The binder covers a largely helical, strongly acidic surface on nitrogen fixation nifHD region GlnB-like protein 1 from Methanothermobacter marburgensis. Two helices supply most of this surface, with a few loop residues alongside. All structures and binding outcomes here are computed rather than measured, with designs compared by a model's score for the interface.

Target sequence: MKMIRAIIRPEKSEEVADALDDAGFPALTKIDVIGRGKQKGIRFDEIYYDEIPKTMMLIVVDDADAERVVLVISESGYTGKIGDGKIFISPVENAYTVRTREEGL

Starting antibody Fv: VH: QVQLVQSGAEVKKPGSSVKVSCKASGYGFRYYAISWVRQAPGQGLEYLGIIAIESGYTNYNEKFKGRVTITADKSTSTAYMELSSLRSEDTAVYYCARNIIGKDKIFISMKVWGQGTMVTVSS VL: DVVMTQSPLSLPVTLGQPASISCRSSQSLVNSQGRTLLYWFQQRPGQSPRRLIRKASKRDSGVPDRFSGSGSGTDFTLKISRVEAEDVGVYYCMQGISLPVTFGQGTKLEIK

Structure prediction before any mutation:
Amino acid sequence: MKMIRAIIRPEKSEEVADALDDAGFPALTKIDVIGRGKQKGIRFDEIYYDEIPKTMMLIVVDDADAERVVLVISESGYTGKIGDGKIFISPVENAYTVRTREEGL
Amino acid sequence: QVQLVQSGAEVKKPGSSVKVSCKASGYGFRYYAISWVRQAPGQGLEYLGIIAIESGYTNYNEKFKGRVTITADKSTSTAYMELSSLRSEDTAVYYCARNIIGKDKIFISMKVWGQGTMVTVSS
Amino acid sequence: DVVMTQSPLSLPVTLGQPASISCRSSQSLVNSQGRTLLYWFQQRPGQSPRRLIRKASKRDSGVPDRFSGSGSGTDFTLKISRVEAEDVGVYYCMQGISLPVTFGQGTKLEIK
Repeated sequence: MKMIRAIIRPEKSEEVADALDDAGFPALTKIDVIGRGKQKGIRFDEIYYDEIPKTMMLIVVDDADAERVVLVISESGYTGKIGDGKIFISPVENAYTVRTREEGL
Repeated sequence: QVQLVQSGAEVKKPGSSVKVSCKASGYGFRYYAISWVRQAPGQGLEYLGIIAIESGYTNYNEKFKGRVTITADKSTSTAYMELSSLRSEDTAVYYCARNIIGKDKIFISMKVWGQGTMVTVSS
Repeated sequence: DVVMTQSPLSLPVTLGQPASISCRSSQSLVNSQGRTLLYWFQQRPGQSPRRLIRKASKRDSGVPDRFSGSGSGTDFTLKISRVEAEDVGVYYCMQGISLPVTFGQGTKLEIK
């Protein structure tokens, strides 16, 4: 299993979620986060703004699906401008359903 | 950037065949479907068929079944539509469009379109 | 086949005024998951179709907010709150619920 953590523009959140649902991945968690990229934030007078609201989407999928999920997210979240975000992939040892105590996805 | 680039305009005689190409770039070609739509001069849009790239599954509009063949080459990221036994009423602009494939079904959404290929059938 | 019927087929509008286009399907466009598979396209003169609205009401990225889609089941509407010169073209509804894919006849929007 792979965990996909996608940090994307908040205004793209609905489009990305819709594209994932169409691709067969309706299960996801959205988290409001504050991000700071390699580029500094907005300067206004002598006040420095270097943290920007982002949406993190958290999705766990089988290994075979991870590449497809990454492609769907990157395409649907794309603007071509700095700040489009980043997608992180990590292994997941196991998953358990709270209600049933069953292992797996 | 996601793009669909089609082959150039063609002039054909009645009874011949035409094969239009649609080259995809900027996305995972094999995870999607390509549909084909035509538009006769001054007319509306008409669906021809679709190919799901990974599986090779095709569906054709019954109006054109037997004359339309849709194929894909994964190694070149290119889809093809071939229309045989051409008639003057087949004169149209032919478009390819990309669609999402879910795990259990194809979603016909046509977000990304090619630029169109004019096919003129005249004697 | 699902029949898609648009009205009006010709829509002359004064700049800055609202426009409304109706689309009716011969059967429900709601799938088993409760999603409405109705799409709106704009075709400017000499251009490929451009998708404006997905799933009846969701604007695609880059589509001006003066465009909105509504409706469910079999009756759908595309609205333009204030028509601009760049909105000239033909508008099509499309159903994505069953094969073959079918389009409405098109609505030609013109400036009076």

Residues are numbered sequentially along each chain, without an antibody numbering scheme. Each candidate is made from the best design so far, the incumbent, and compared with it. The first incumbent is the starting Fv, which the model cannot place reliably on the target.

Heavy-chain R98K+K103T brings no predicted change and ranks as poorly as the start. Both substitutions lie in CDR-H3, one keeping a positive charge and the other removing one. Neither design has a dependable pose, so there are no contacts to compare.

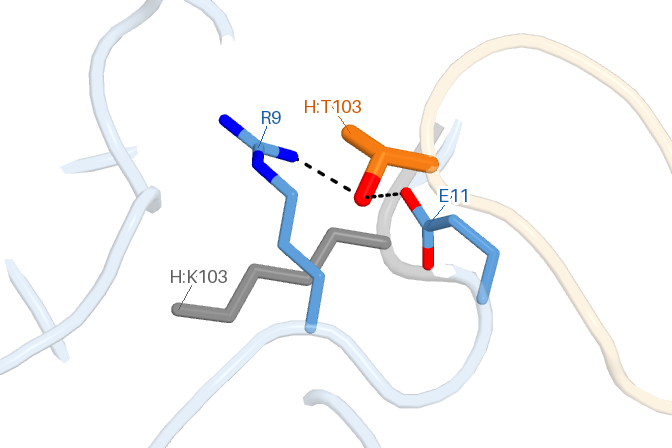
Heavy-chain K103T near target R9 and E11, with the old binder laid onto the new pose, the old side chain gray, the new one orange and target residues blue. Here and below, any dashes link polar atoms that lie close in one sampled model; the discussion ignores those that don't recur across predictions.

Heavy-chain G28S leaves the prediction equally poor. Serine adds a small hydroxyl side chain to CDR-H1 and allows less backbone freedom than glycine, but the placement of the Fv remains uncertain.

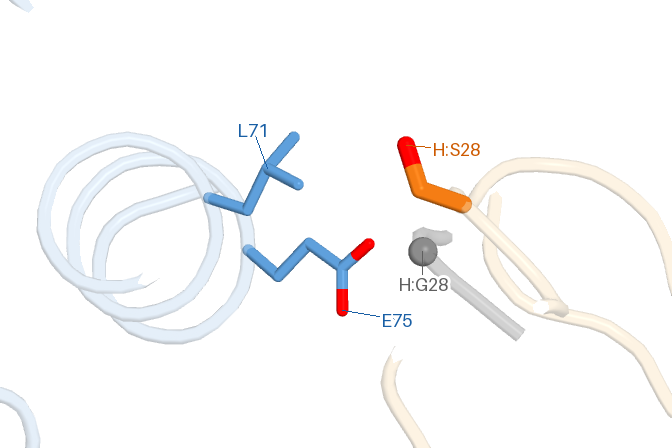
Heavy-chain G28S with target L71 and E75.

Heavy-chain Y32K+G102F is no better by the score. CDR-H1 trades an aromatic ring for a positive charge while CDR-H3 acquires a ring. No credible interface emerges, and the start remains the incumbent.

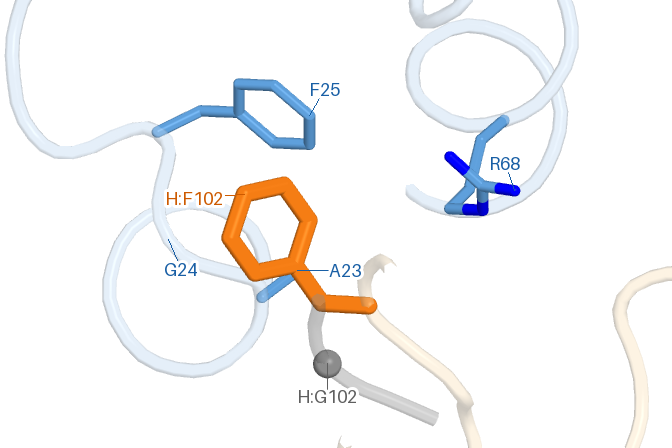
Heavy-chain G102F near target A23, G24, F25 and R68, with the old binder laid onto the new pose.

Heavy-chain I100Y+F107R is computed to be favorable and becomes the incumbent. The Fv now has a defined pose, with both CDR-H3 positions at the interface. Y100 lies against target A19, D22, A23 and V72, spanning the two helices, and R107 rests on target D22. A broad ring plausibly suits the small alanine side chains, and arginine the acidic surroundings, but the two contributions cannot be separated.

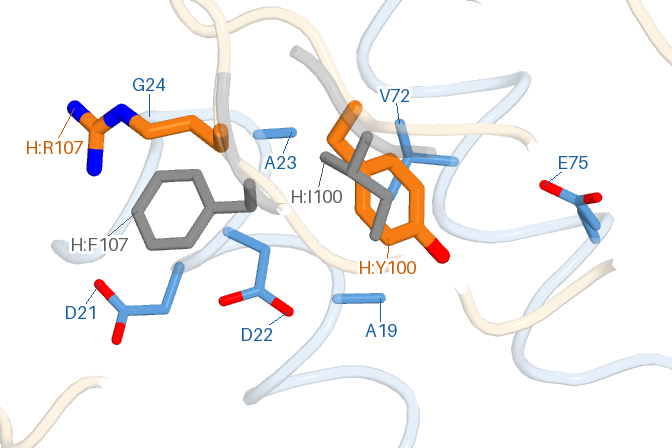
Heavy-chain I100Y+F107R with target A19, D21, D22, A23, G24, V72 and E75.

Heavy-chain R98K + light-chain K55N is a predicted loss. In the incumbent, heavy-chain R98 forms a salt bridge with target E75, and light-chain K55 in CDR-L2 pairs with target D21 and D22. The candidate no longer docks convincingly. Asparagine has no charge to offer, and lysine lacks the reach and forked head of arginine, so either substitution could be responsible.

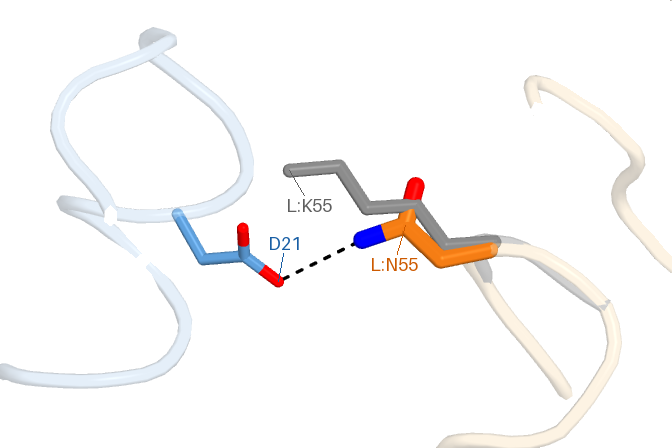
Light-chain K55N near target D21, with the old binder laid onto the new pose.

Heavy-chain Y100K + light-chain S61Q is predicted to be severely damaging, and the pose becomes unreliable. Heavy-chain Y100 covers the patch around target A19, A23 and V72, whereas light-chain S61 in CDR-L2 only grazes target K12 and E15. Exchanging the ring for a flexible, charged chain over nonpolar surface is the likelier cause, though it is not tested alone.

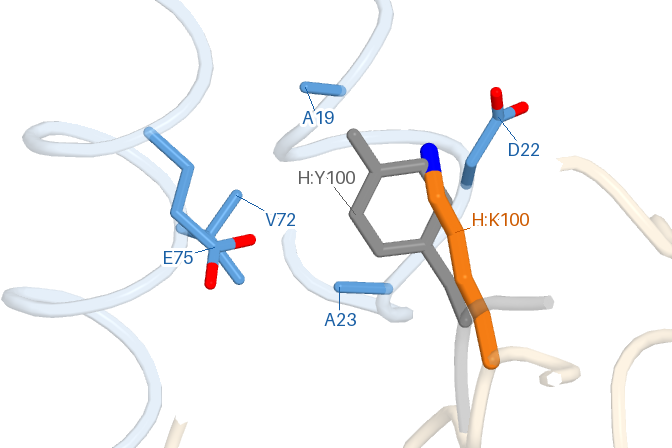
Heavy-chain Y100K with target A19, D22, A23, V72 and E75.

With heavy-chain K103M + light-chain R54Y, the Fv is predicted to bind far more weakly. In the incumbent, heavy-chain K103 makes a salt bridge to target D62, and the light-chain framework residue R54 both packs against and pairs with target D18. Both replacements are uncharged, and the model cannot settle on a placement. Reduced attraction to the acidic surface is a reasonable explanation.

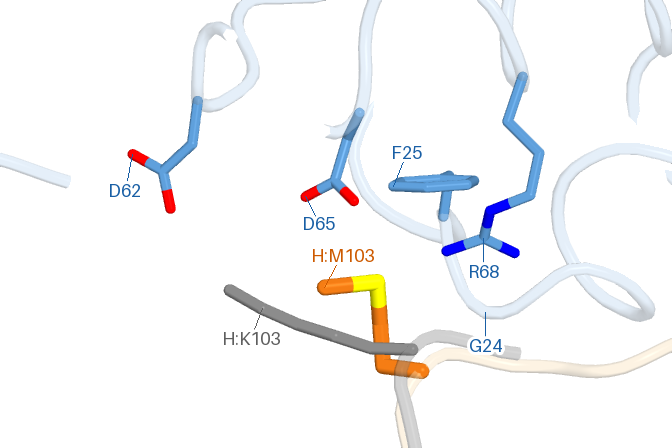
Heavy-chain K103M with target G24, F25, D62, D65 and R68.

Heavy-chain Y27K+G102A gives a large predicted gain and is carried forward. Position 27 in CDR-H1 exchanges a faint contact with target E75 for one with L71, while A102 only brushes target A23 and R68. These contacts hardly explain the gain. Elsewhere, heavy-chain R107 acquires a hydrogen bond to the backbone of target D22 and packing against G24, and heavy-chain S109 hydrogen-bonds to D22, although Y100 leaves target V72. The benefit may be indirect, through the seating of CDR-H3.

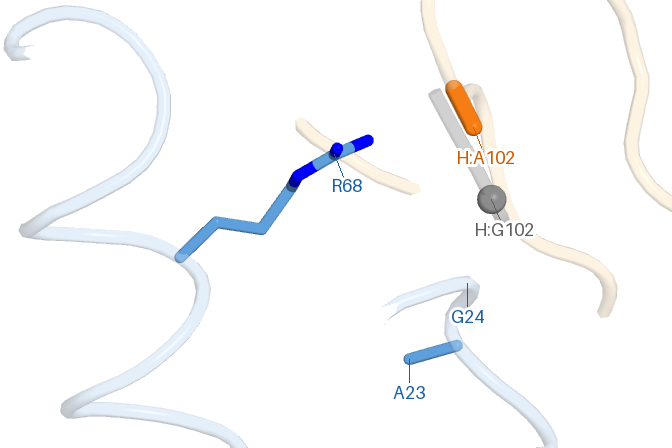
Heavy-chain G102A with target A23, G24 and R68.

Heavy-chain S109T is computed to be unfavorable. The hydrogen bond from this CDR-H3 serine to target D22 gives way to simple packing by threonine, and light-chain S61 loses its contact with target E15. New interactions, including a salt bridge from heavy-chain K103 to target D65, apparently do not compensate. In this pose, the extra methyl group may keep the hydroxyl from lining up with its partner.

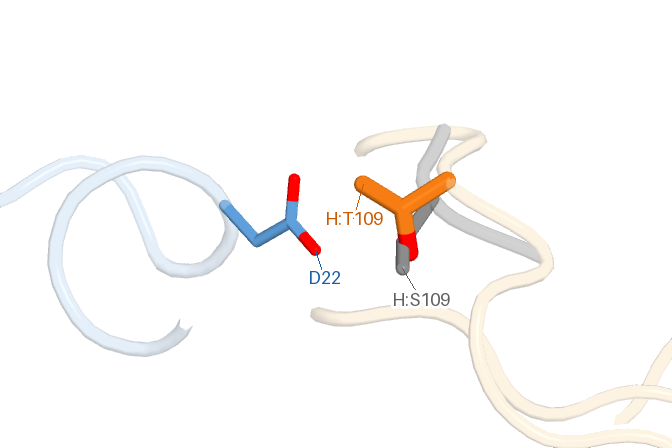
Heavy-chain S109T beside target D22.

Heavy-chain E54S+Y100V is inferior by the score. Position 54 in CDR-H2 has no lasting target contact with either side chain. At position 100, tyrosine touches target D22 and A23, but valine reaches only A23. The pose shifts, and target D22 loses its hydrogen bond to heavy-chain S109 and its salt bridge to light-chain R51. This suggests that the larger ring helps hold neighboring contacts in place.

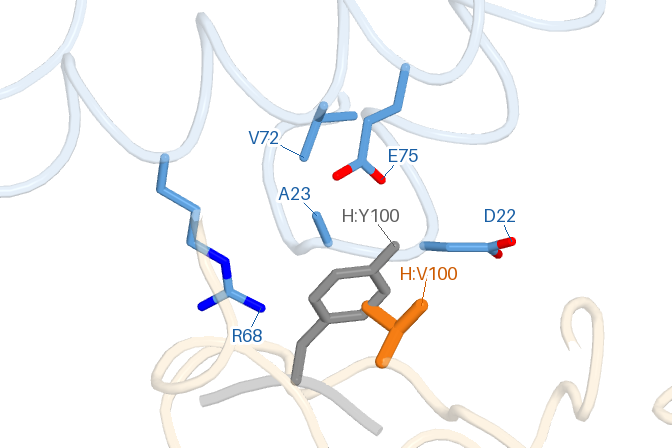
Heavy-chain Y100V with target D22, A23, R68, V72 and E75.

Heavy-chain I101V+K111D is predicted to be advantageous, and both CDR-H3 substitutions are kept. V101 retains the backbone hydrogen bond to target R68, and D111 gives up the marginal contact that lysine makes with target D22. The pose shifts: light-chain K55 gains a salt bridge to D22, and light-chain R35 in CDR-L1 meets target D21. Heavy-chain R107 and S109 lose their hydrogen bonds to D22, with R107 packing against it instead. The gain may come from this rearrangement and cannot be assigned to either substitution.

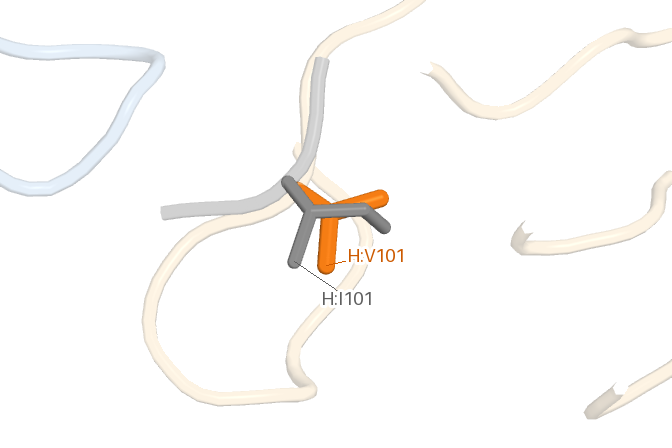
Heavy-chain I101V, with the old binder laid onto the new pose and no target residue close enough to draw.

Heavy-chain R107N + light-chain K58H is predicted to be tolerated, without displacing the incumbent. Like arginine, N107 lies against target D22, and its hydrogen bond moves from the backbone of D21 to that of D22. In CDR-L2, H58 only skims target E14 and D18, giving up lysine's packing there and its salt bridge to D18. That bridge may be dispensable, or offset by new contacts such as heavy-chain Y100 with target A19.

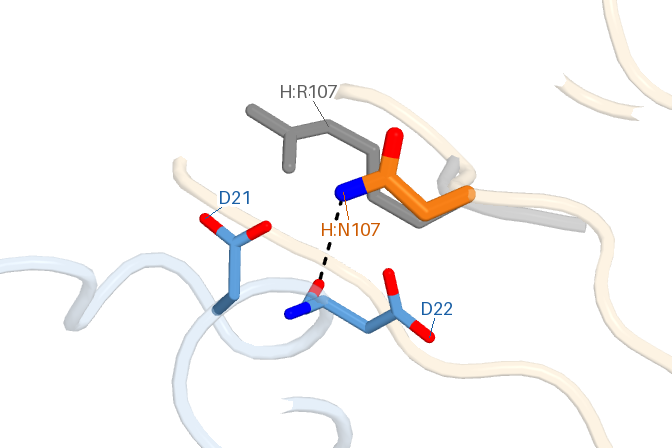
Heavy-chain R107N with target D21 and D22.

A large predicted loss follows from heavy-chain V101E+R107H. E101 keeps the backbone hydrogen bond to target R68, but H107 loses arginine's bond to the target D21 backbone and moves from D22 toward A23 and G24. Since asparagine appears acceptable at 107, the lost charge alone is an unlikely explanation. The missing hydrogen bond, an added carboxylate near an acidic surface, or both may be responsible.

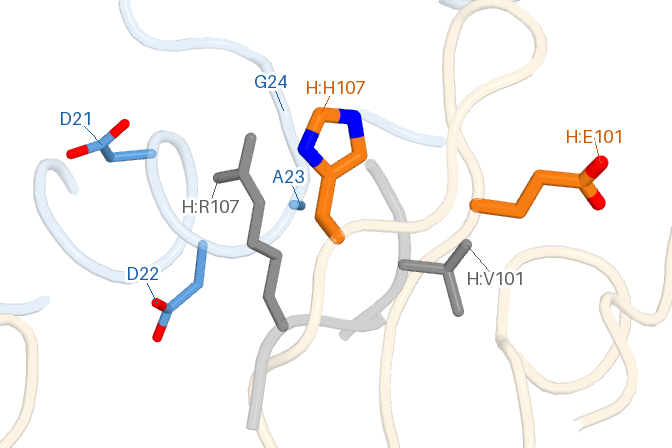
Heavy-chain V101E+R107H with target D21, D22, A23 and G24.

The heavy-chain R98N candidate is predicted to bind more weakly. Arginine at the base of CDR-H3 forms a salt bridge with target E75, whereas the short, neutral asparagine makes no persistent contact. Heavy-chain V2 also leaves E75, and heavy-chain R107 loses its bond to the target D21 backbone. Extra packing by heavy-chain Y100 does not rescue the design. This single substitution isolates the value of R98, most plausibly its ion pair.

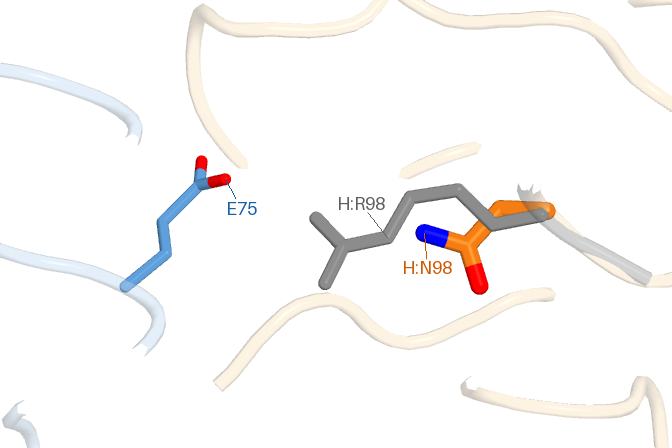
Heavy-chain R98N beside target E75.

Heavy-chain S109T, now made on the incumbent carrying I101V+K111D, is slightly superior by the score and is retained. Here serine makes only glancing contact with target D22, so threonine adds packing without sacrificing a hydrogen bond. Light-chain R35 loses some packing against target D21. The contrast with the earlier S109T candidate suggests that the value of the methyl group depends on what the serine is already doing in each pose.

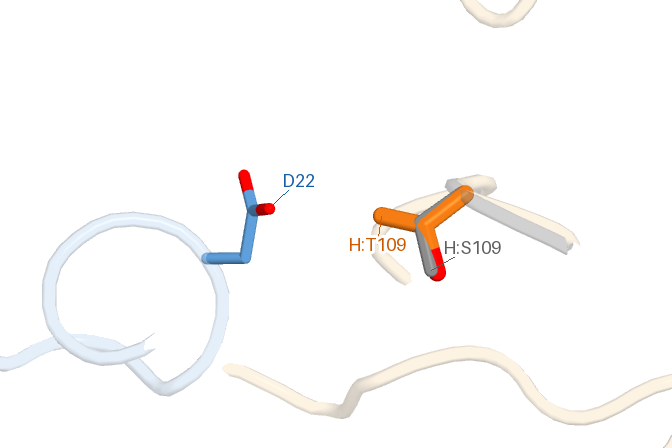
Heavy-chain S109T beside target D22.

Heavy-chain K27Y + light-chain R54Y is computed to be unfavorable. Light-chain Y54 still touches target D18, but replaces the salt bridge with a hydrogen bond and no longer packs against E15. Heavy-chain position 27 moves from target L71 to E75. CDR-H1 picks up polar contacts, including a salt bridge from R30 to target E67, while heavy-chain R107 and T109 lose their packing on target D22. Either substitution could contribute to the loss.

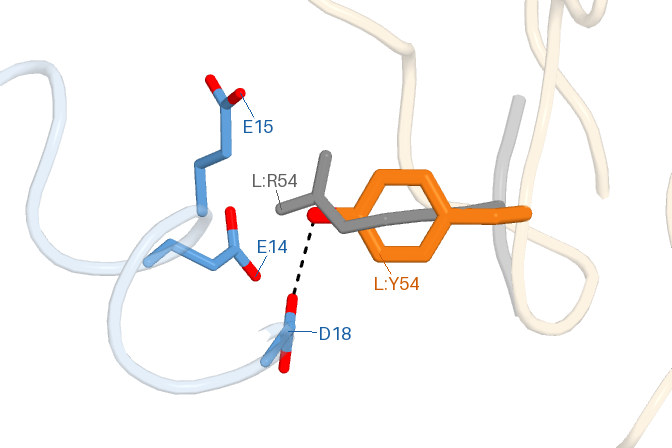
Light-chain R54Y with target E14, E15 and D18.

Heavy-chain Y32K+K103D is computed to be about neutral, so the incumbent stands. The hydrogen bond from Y32 to target E75 becomes a salt bridge from K32, suggesting that either kind of donor serves this carboxylate. Position 103 has no sustained target contact in this pose, before or after, which probably explains why its charge can be reversed.

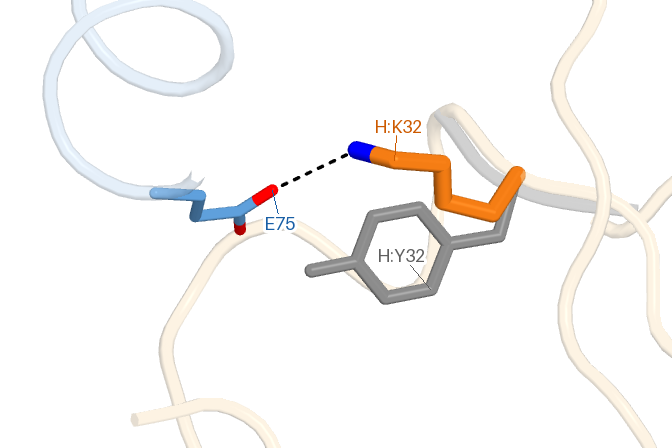
Heavy-chain Y32K beside target E75.

Heavy-chain D111G + light-chain R54Y is predicted to be damaging. Neither residue at heavy-chain 111 engages the target steadily. Light-chain Y54 again offers target D18 a hydrogen bond in place of a salt bridge. Nearby, light-chain K58 loses its packing on target E14 and D18, and light-chain S61 its hydrogen bond to target K12. Every candidate containing R54Y falls behind, which points to a preference for arginine, although another substitution always accompanies it.

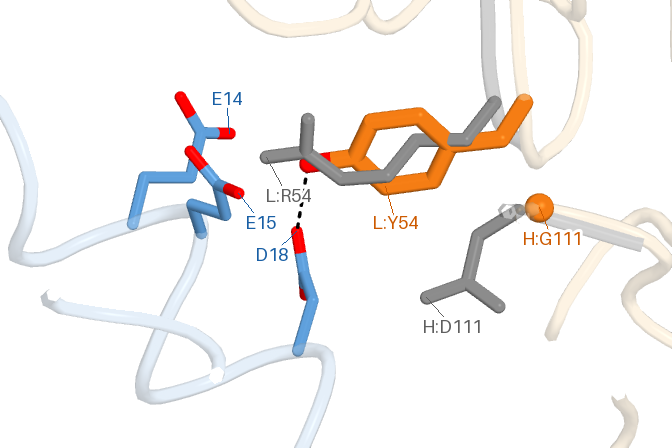
Heavy-chain D111G + light-chain R54Y with target E14, E15 and D18.

Heavy-chain K27S makes essentially no predicted difference and is not adopted. Lysine rests against target L71, which serine scarcely reaches. Heavy-chain V101 gains a backbone hydrogen bond to target R68 as R107 loses its bond to target D21. Neither the length nor the charge of lysine seems necessary at position 27.

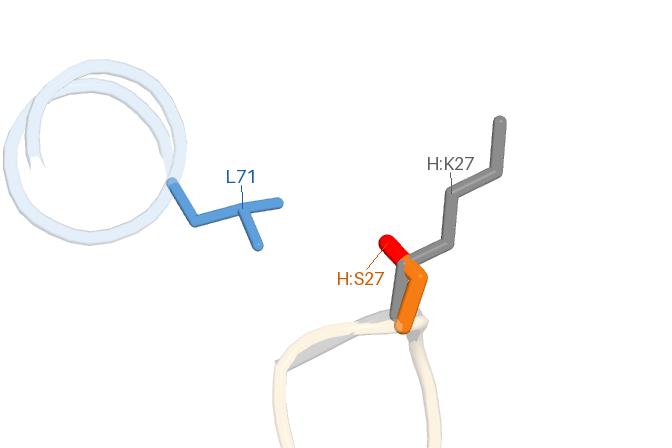
Heavy-chain K27S beside target L71.

The best design overall carries heavy-chain Y27K+I100Y+I101V+G102A+F107R+S109T+K111D with the starting light chain. It is far superior to the start by the score, and its interface is predicted with confidence.

Final Fv: VH: QVQLVQSGAEVKKPGSSVKVSCKASGKGFRYYAISWVRQAPGQGLEYLGIIAIESGYTNYNEKFKGRVTITADKSTSTAYMELSSLRSEDTAVYYCARNYVAKDKIRITMDVWGQGTMVTVSS VL: DVVMTQSPLSLPVTLGQPASISCRSSQSLVNSQGRTLLYWFQQRPGQSPRRLIRKASKRDSGVPDRFSGSGSGTDFTLKISRVEAEDVGVYYCMQGISLPVTFGQGTKLEIK

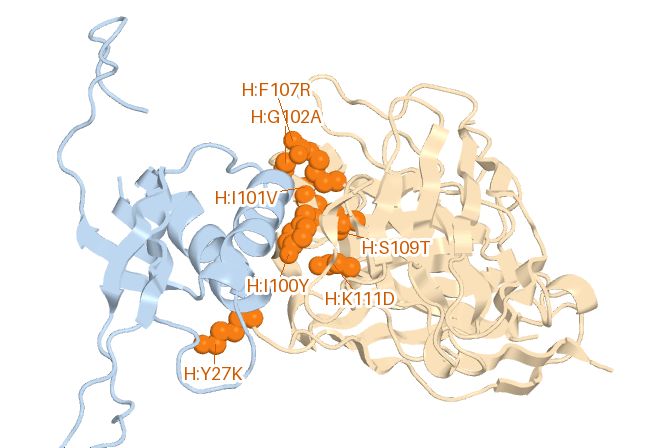
The whole final complex, with the target pale blue, the binder pale orange and side chains that differ from the start as orange spheres.

The predictions favor a binder that meets the carboxylates of both target helices with long, positively charged side chains. The clearest case is heavy-chain R98 opposite target E75, supported by a donor such as tyrosine or lysine at heavy-chain 32. Along the other helix, light-chain R54 pairs with target D18, light-chain K55 with D21 and D22, and light-chain R35 with D21. The evidence for R54 and K55 comes from paired substitutions, and that for R35 from modelled contacts alone.

Between these charged anchors, the model prefers a broad aromatic side chain at heavy-chain 100, over target D22 and A23. Heavy-chain 107 accepts arginine or asparagine, both able to pack against target D22 and hydrogen-bond to the nearby backbone. Heavy-chain 109 suits a small hydroxyl residue, with serine or threonine preferred according to the pose. Heavy-chain Y31, never varied, adds contacts with target E67, R68 and L71. Positive charge appears optional at heavy-chain 27 and 103 and at light-chain 58 in the later pose.

The predictions argue against a short, neutral residue at heavy-chain 98. With less certainty, because the substitutions come in pairs, they also disfavor removing the charge at light-chain 54 or 55, replacing heavy-chain Y100 with lysine or valine, and combining glutamate at heavy-chain 101 with histidine at 107.